Interviewer: The target is a bacterial winged helix-turn-helix domain-containing protein: MTDTIGQSAGKIWQFLNDNGATSVSKISTETGLNKNDVQRALGWLAREDKISIELKNGRTESISLIE

The starting antibody Fv, with heavy (HC) and light (LC) chains each numbered sequentially, is: VH: QVQLVQSGAEVKKPGASVKVSCKGSGYTDLFVLYHWVRQAPGQRLEWIGTILRIDGEAKYNQKFKGRVTLTVDISASTAYMELSSLRSEDTAVYYCARQRSRYALGIWGQGTLVTVSS VL: DVVMTQSPLSLPVTPGEPASISCRSSQSLLFSDGISLLNWYLQKPGQSPQLLIYGASNRFSGVPDRFSGSGSGTDFTLKISRVEAEDVGVYYCMQSLKTPYTFGQGTKVEIK

This is the structural model for those sequences.
Amino acid sequence: MTDTIGQSAGKIWQFLNDNGATSVSKISTETGLNKNDVQRALGWLAREDKISIELKNGRTESISLIE
Amino acid sequence: QVQLVQSGAEVKKPGASVKVSCKGSGYTDLFVLYHWVRQAPGQRLEWIGTILRIDGEAKYNQKFKGRVTLTVDISASTAYMELSSLRSEDTAVYYCARQRSRYALGIWGQGTLVTVSS
Amino acid sequence: DVVMTQSPLSLPVTPGEPASISCRSSQSLLFSDGISLLNWYLQKPGQSPQLLIYGASNRFSGVPDRFSGSGSGTDFTLKISRVEAEDVGVYYCMQSLKTPYTFGQGTKVEIK
Repeated sequence: MTDTIGQSAGKIWQFLNDNGATSVSKISTETGLNKNDVQRALGWLAREDKISIELKNGRTESISLIE
Repeated sequence: QVQLVQSGAEVKKPGASVKVSCKGSGYTDLFVLYHWVRQAPGQRLEWIGTILRIDGEAKYNQKFKGRVTLTVDISASTAYMELSSLRSEDTAVYYCARQRSRYALGIWGQGTLVTVSS
Repeated sequence: DVVMTQSPLSLPVTPGEPASISCRSSQSLLFSDGISLLNWYLQKPGQSPQLLIYGASNRFSGVPDRFSGSGSGTDFTLKISRVEAEDVGVYYCMQSLKTPYTFGQGTKVEIK
């Protein structure tokens, strides 16, 4: 459901807005969203040009808001 | 073009409630924080709270504990602030504002005067 | 709450002369990305506040380049290189790092 993905994206956006760049694991822990829901919501935020994803060795290292 | 248009001035008695509306243009960005700020006559600006449009989650200044409720109607592009148990000290101009960049309130409504008098 | 302190509170100026307004916070406003979350607003008589500077030093769109912001951490300055008559009003600094977000007392700039 887009509303459910939208709610998860809202939580992640608010967390990044409040705390700055952070890892996927910390996003999952702090928002209470499981990692699959986090990844789907991050995909939506990325498509909307709301986040930057920093990679290390092909793995997501850090997620931050685009300003 | 993003604009915020607020509801008109209100005159209330102590103990009443007021609900101020803030209508925005457009629906294209759901990741928008609406902020509410007030200014009593001759006093500094005072932050009341903020609400995120997409999920309706609000944060409040604890000074207003239990008296303020922020809501958003996504389909109407309208944010609302309701302040209950009004006191004469609540007489102020109430502003809504949209966050333009991280924590920067770049777009402000015209303000709504709320007068609380017996 | 983070306390924001402005000085001076009243600033009479002669048109064409520079003006400088200080803002100090009771706590560091430095965010995790190295930007201090300190913003400057102008409230002209009878108007809503308008954003001038965000993130301590970034001029908002449409703001003349005679306005500049500087500082980091706890000490911040707004400068107007050449004051014009349209610059009169009350200037506020605002911190947006920690809720509740807080404003300074305001600095009233007026033509003498």

Designer: All structures and binding effects here are computed predictions rather than laboratory measurements.

Interviewer: Is HC Ile54Arg likely to harm binding?

Designer: Yes, likely very harmful. In CDR-H2, Ile54 rests against the target's Gly6 and Trp44, whereas the arginine variant cannot be placed reliably. A long, charged side chain probably suits that nonpolar patch poorly.

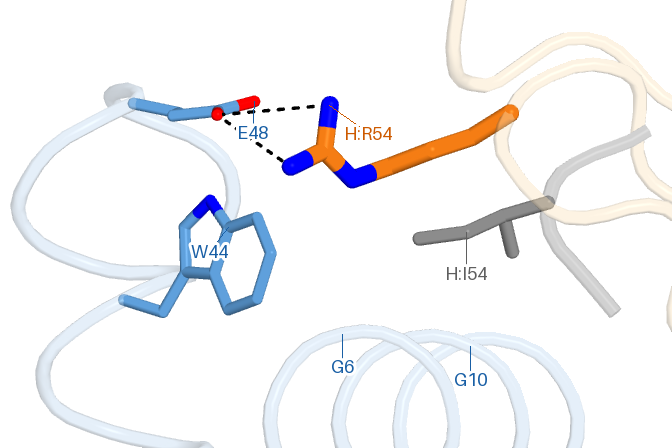
HC Ile54Arg near target Gly6, Gly10, Trp44 and Glu48, with the old side chain gray, the new one orange and target residues blue. Here and below, any dashes link polar atoms that lie close in one sampled model; some don't hold up in repeat predictions, and the text doesn't count them.

Interviewer: Were the binder to carry HC Lys59Arg, how would it fare?

Designer: Likely better, and this variant becomes the parent. The CDR-H2 lysine forms a salt bridge with target Asp18. Arginine keeps it and also lies against Gln14, perhaps because its broad guanidinium group can span both helix residues.

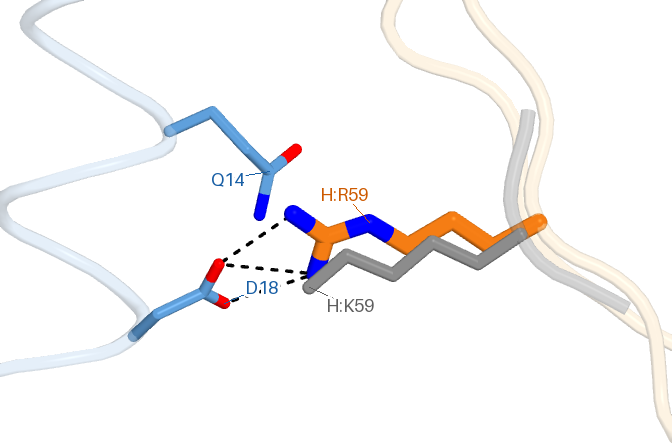
HC Lys59Arg with target Gln14 and Asp18.

Interviewer: Does HC Asp55Gly + Arg102Phe make the association less stable?

Designer: Yes, it is predicted to be far less stable. In the parent, Asp55 of CDR-H2 grazes target Gly10 and Lys11, and Arg102 of CDR-H3 leans on target Asn17. The variant has no dependable pose, and neither substitution can be blamed individually.

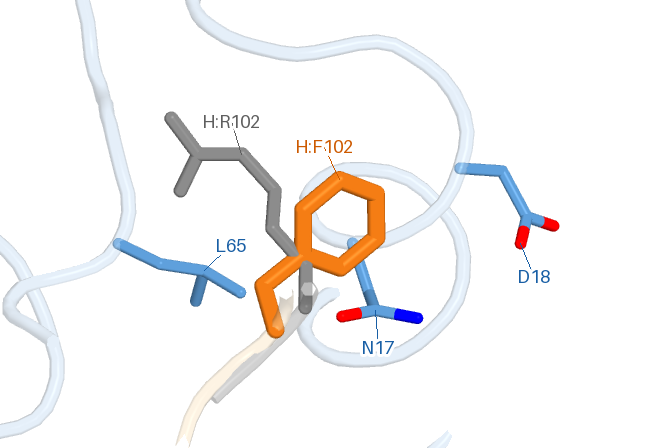
HC Arg102Phe, laid onto the parent's pose, with target Asn17, Asp18 and Leu65.

Interviewer: Is HC Arg102Tyr alone likely to be harmful?

Designer: Yes, a large loss is expected. Where arginine meets target Asn17, tyrosine leaves the binding arrangement uncertain. The position may need positive charge or flexibility, which an aromatic ring does not supply.

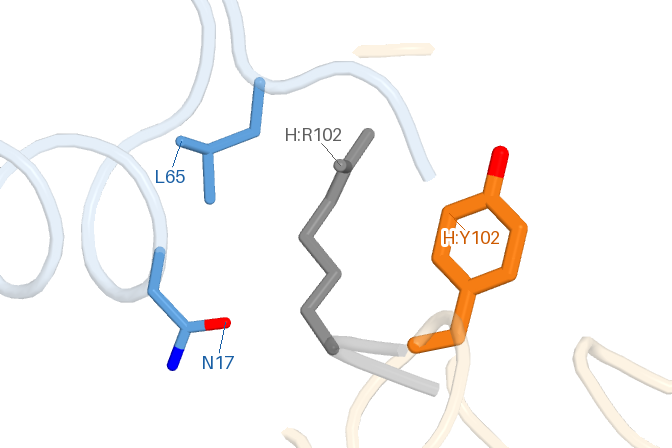
HC Arg102Tyr, laid onto the parent's pose, with target Asn17 and Leu65.

Interviewer: How would HC Asp29Asn fare against the parent?

Designer: Likely worse. Asp29 in CDR-H1 forms a salt bridge with Lys50 in a target loop. Asparagine is similar in size and still hydrogen-bonds to that lysine, so the missing negative charge is the probable cost.

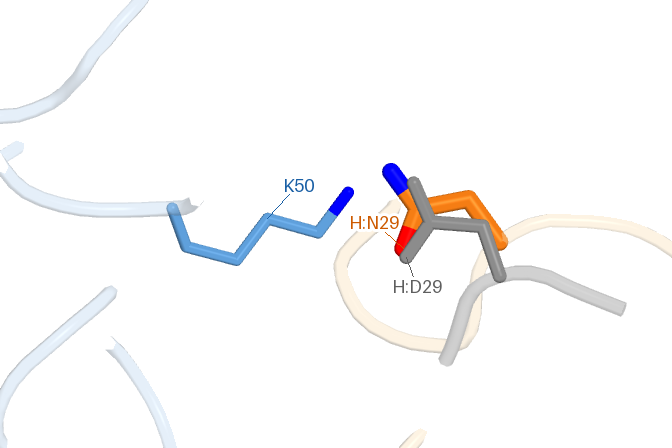
HC Asp29Asn with target Lys50.

Interviewer: Does HC Tyr103His destabilize the complex?

Designer: No, the modelled association becomes more stable, and the substitution is carried forward. The CDR-H3 tyrosine only brushes target Glu67. Histidine settles against target Asn17 and hydrogen-bonds to its backbone and side chain. The smaller ring, with nitrogens that can donate or accept, seems well matched to this polar site.

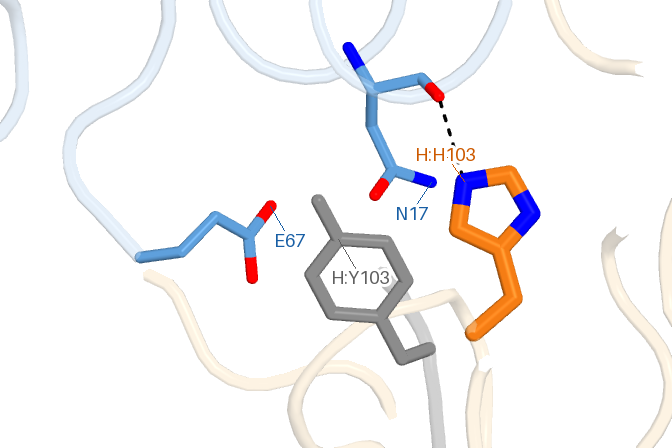
HC Tyr103His with target Asn17 and Glu67.

Interviewer: Is LC Phe31Ile likely to hurt binding?

Designer: Yes, likely by a wide margin. The CDR-L1 phenylalanine covers target Asp18, Asn19 and Gly20, where a helix runs into a loop, while isoleucine scarcely reaches Gly20. HC His103 also loses a hydrogen bond to target Asn17. HC Arg102 gains contact with that asparagine and LC Asp33 bonds to the target's Ala21 backbone, but these apparently cannot replace a broad, flat ring.

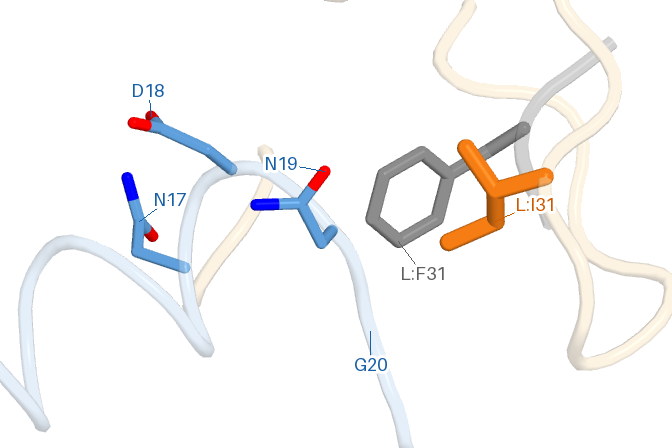
LC Phe31Ile with target Asn17, Asp18, Asn19 and Gly20.

Interviewer: Were the binder to carry HC His103Leu, how would it compare?

Designer: Likely far worse than the parent. Leucine rests on target Glu67 and gives up histidine's hydrogen bonds to Asn17. HC Gln99 loses its bond to that asparagine too, although HC Arg102 picks up packing and a backbone bond there. This suggests that histidine's polar ring matters.

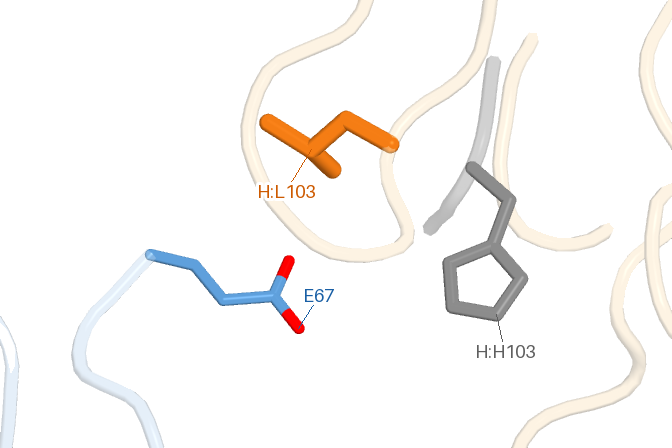
HC His103Leu with target Glu67, the parent laid onto the variant's pose.

Interviewer: Does HC Ser101Ala + Gly106Asp make the association less stable?

Designer: No, it is computed to be more stable, making this the new parent. Both positions are in CDR-H3. Ser101 hardly meets target Glu67, whereas alanine nestles against target Leu65 and bonds to Glu67 through its own backbone. Position 106 has no lasting target contact as either residue. A methyl group plausibly suits the leucine, but aspartate could influence the loop indirectly, so the credit stays with the pair.

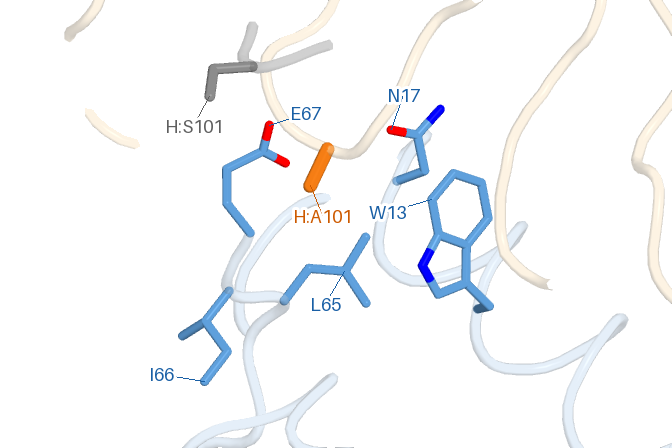
HC Ser101Ala with target Trp13, Asn17, Leu65, Ile66 and Glu67, the parent laid onto the variant's pose.

Interviewer: Is HC Phe31Gly likely to be harmful?

Designer: Yes, the predicted harm is severe. This CDR-H1 ring sits against target Ala9, Trp13, Leu45 and Lys50, and glycine holds none of them. HC Ile54 gains contact with target Ala9, Gly10 and Trp13, while HC Arg102 loses its backbone bond to target Glu67. Removing the ring probably leaves a largely hydrophobic surface poorly covered.

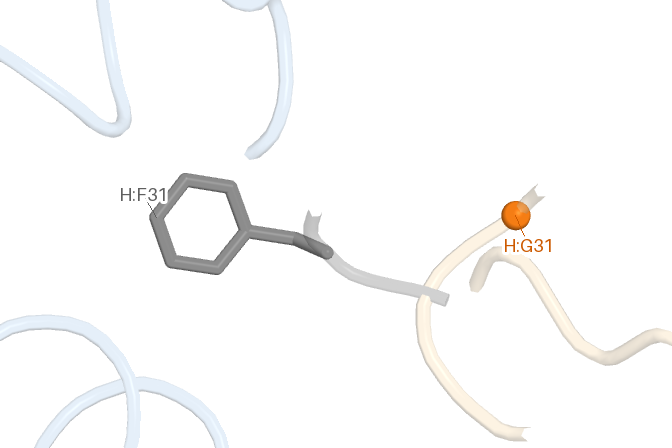
HC Phe31Gly, the parent laid onto the variant's pose, with no target residue close enough to draw.

Interviewer: How would the binder fare with HC Arg102Leu?

Designer: Likely much worse. In the current parent, arginine lies along target Glu67, forming a salt bridge and a backbone hydrogen bond. With leucine, no convincing pose emerges. As with the aromatic replacements, the loss of a long, positively charged side chain may be responsible.

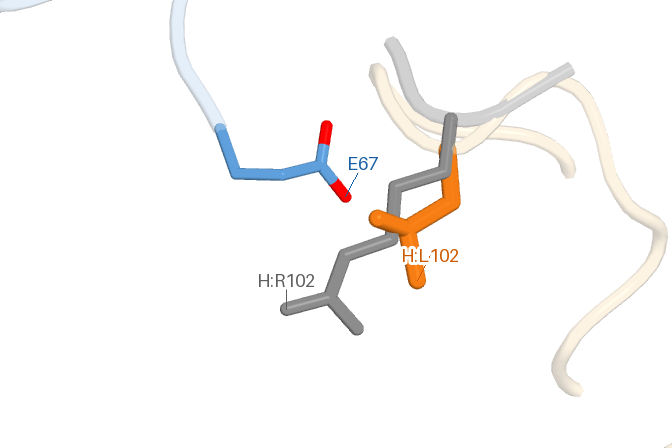
HC Arg102Leu, laid onto the parent's pose, with target Glu67.

Interviewer: Does HC Gln99Asn weaken the association?

Designer: Yes, it is predicted to weaken greatly. Gln99 in CDR-H3 hydrogen-bonds to target Asn17, while asparagine makes no persistent contact. It offers the same amide on a side chain one carbon shorter, so reach is probably the issue.

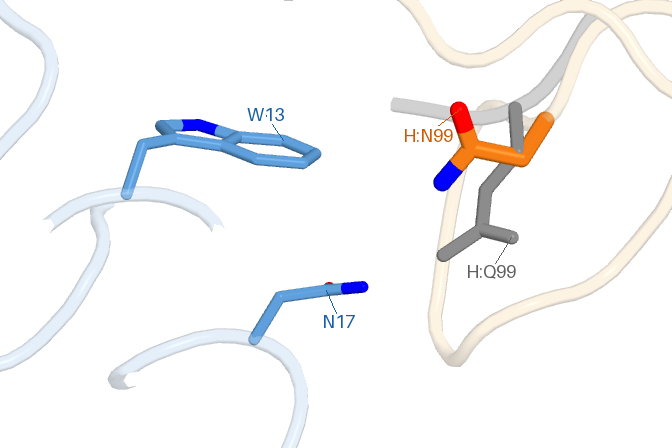
HC Gln99Asn with target Trp13 and Asn17.

Interviewer: Is HC Arg59Trp likely to harm binding?

Designer: Yes, likely a great deal. Arginine touches target Gln14 and pairs with Asp18, but the tryptophan variant has no trustworthy placement. Lysine and arginine both make the salt bridge, which a bulky, neutral ring cannot, so positive charge appears important here.

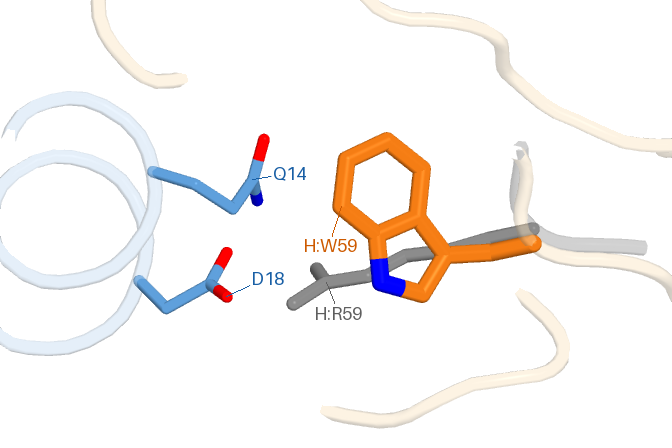
HC Arg59Trp with target Gln14 and Asp18.

Interviewer: Were the binder to carry HC Leu33Arg, how would it do?

Designer: Likely far worse than the parent. Leu33 in CDR-H1 rests on target Trp13. Arginine keeps that contact and adds packing and a hydrogen bond with Gln14, while HC Ile54 loses touch with target Trp44. These contacts do not readily explain so large a drop, though burying a charge may be costly.

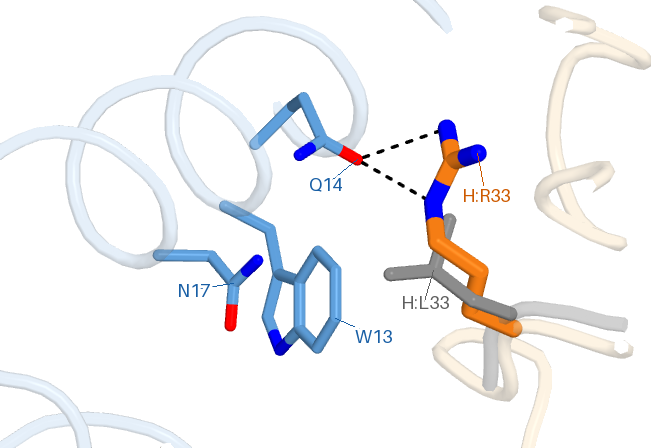
HC Leu33Arg with target Trp13, Gln14 and Asn17.

Interviewer: Does HC Asp29Glu + Asp55Ile make the complex less stable?

Designer: Yes, its modelled stability falls. Glutamate preserves the salt bridge to target Lys50, and isoleucine presses against target Gln7 and Gly10, which Asp55 only skims. However, HC Arg102 loses its backbone bond to target Glu67, and HC His103 loses a bond to target Asn17. Those losses may outweigh the added packing, and either substitution could be the cause.

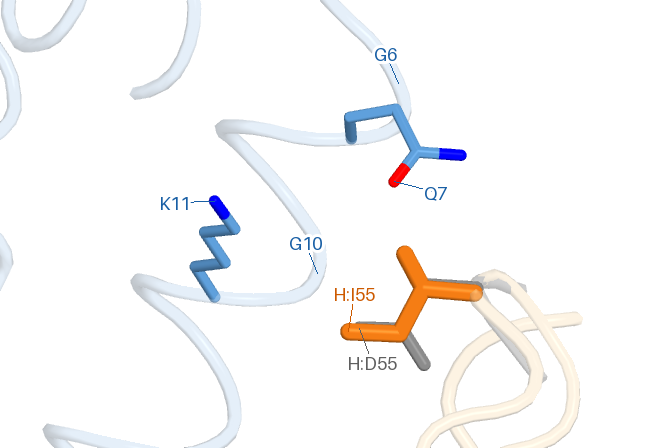
HC Asp55Ile with target Gly6, Gln7, Gly10 and Lys11.

Interviewer: Which design ranks highest overall?

Designer: The one carrying HC Lys59Arg + Ser101Ala + Tyr103His + Gly106Asp. It is predicted to bind far better than the start, with a confidently modelled interface. Its sequence is: VH: QVQLVQSGAEVKKPGASVKVSCKGSGYTDLFVLYHWVRQAPGQRLEWIGTILRIDGEARYNQKFKGRVTLTVDISASTAYMELSSLRSEDTAVYYCARQRARHALDIWGQGTLVTVSS VL: DVVMTQSPLSLPVTPGEPASISCRSSQSLLFSDGISLLNWYLQKPGQSPQLLIYGASNRFSGVPDRFSGSGSGTDFTLKISRVEAEDVGVYYCMQSLKTPYTFGQGTKVEIK

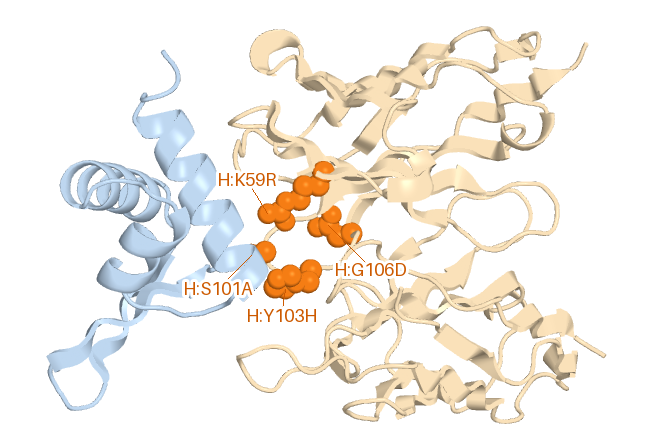
The final complex, with the target pale blue, the binder pale orange and side chains that differ from the start as orange spheres.

Interviewer: What does this target want from a binder?

Designer: The predictions favor nonpolar cover for the target's helical surface around Trp13, Trp44 and Leu45, supplied by HC Phe31, Leu33, Leu52 and Ile54. They also favor an aromatic ring at LC position 31, over target Asp18 to Gly20.

Nearby, they favor complementary charges: HC Asp29 for target Lys50, HC Arg59 for target Asp18, and HC Arg102 for target Glu67, which HC Arg100 also pairs with. Target Asn17 is best served by hydrogen bonds from HC Gln99 and His103. Alanine at HC 101, beside target Leu65, is favored in combination with aspartate at HC 106.

The predictions argue against putting arginine at HC 33 or 54, removing either chain's Phe31 ring, neutralizing the salt bridges, shortening HC Gln99 or making HC 103 nonpolar. Added contacts at one position are not enough to favor a variant, particularly when established ones are lost elsewhere.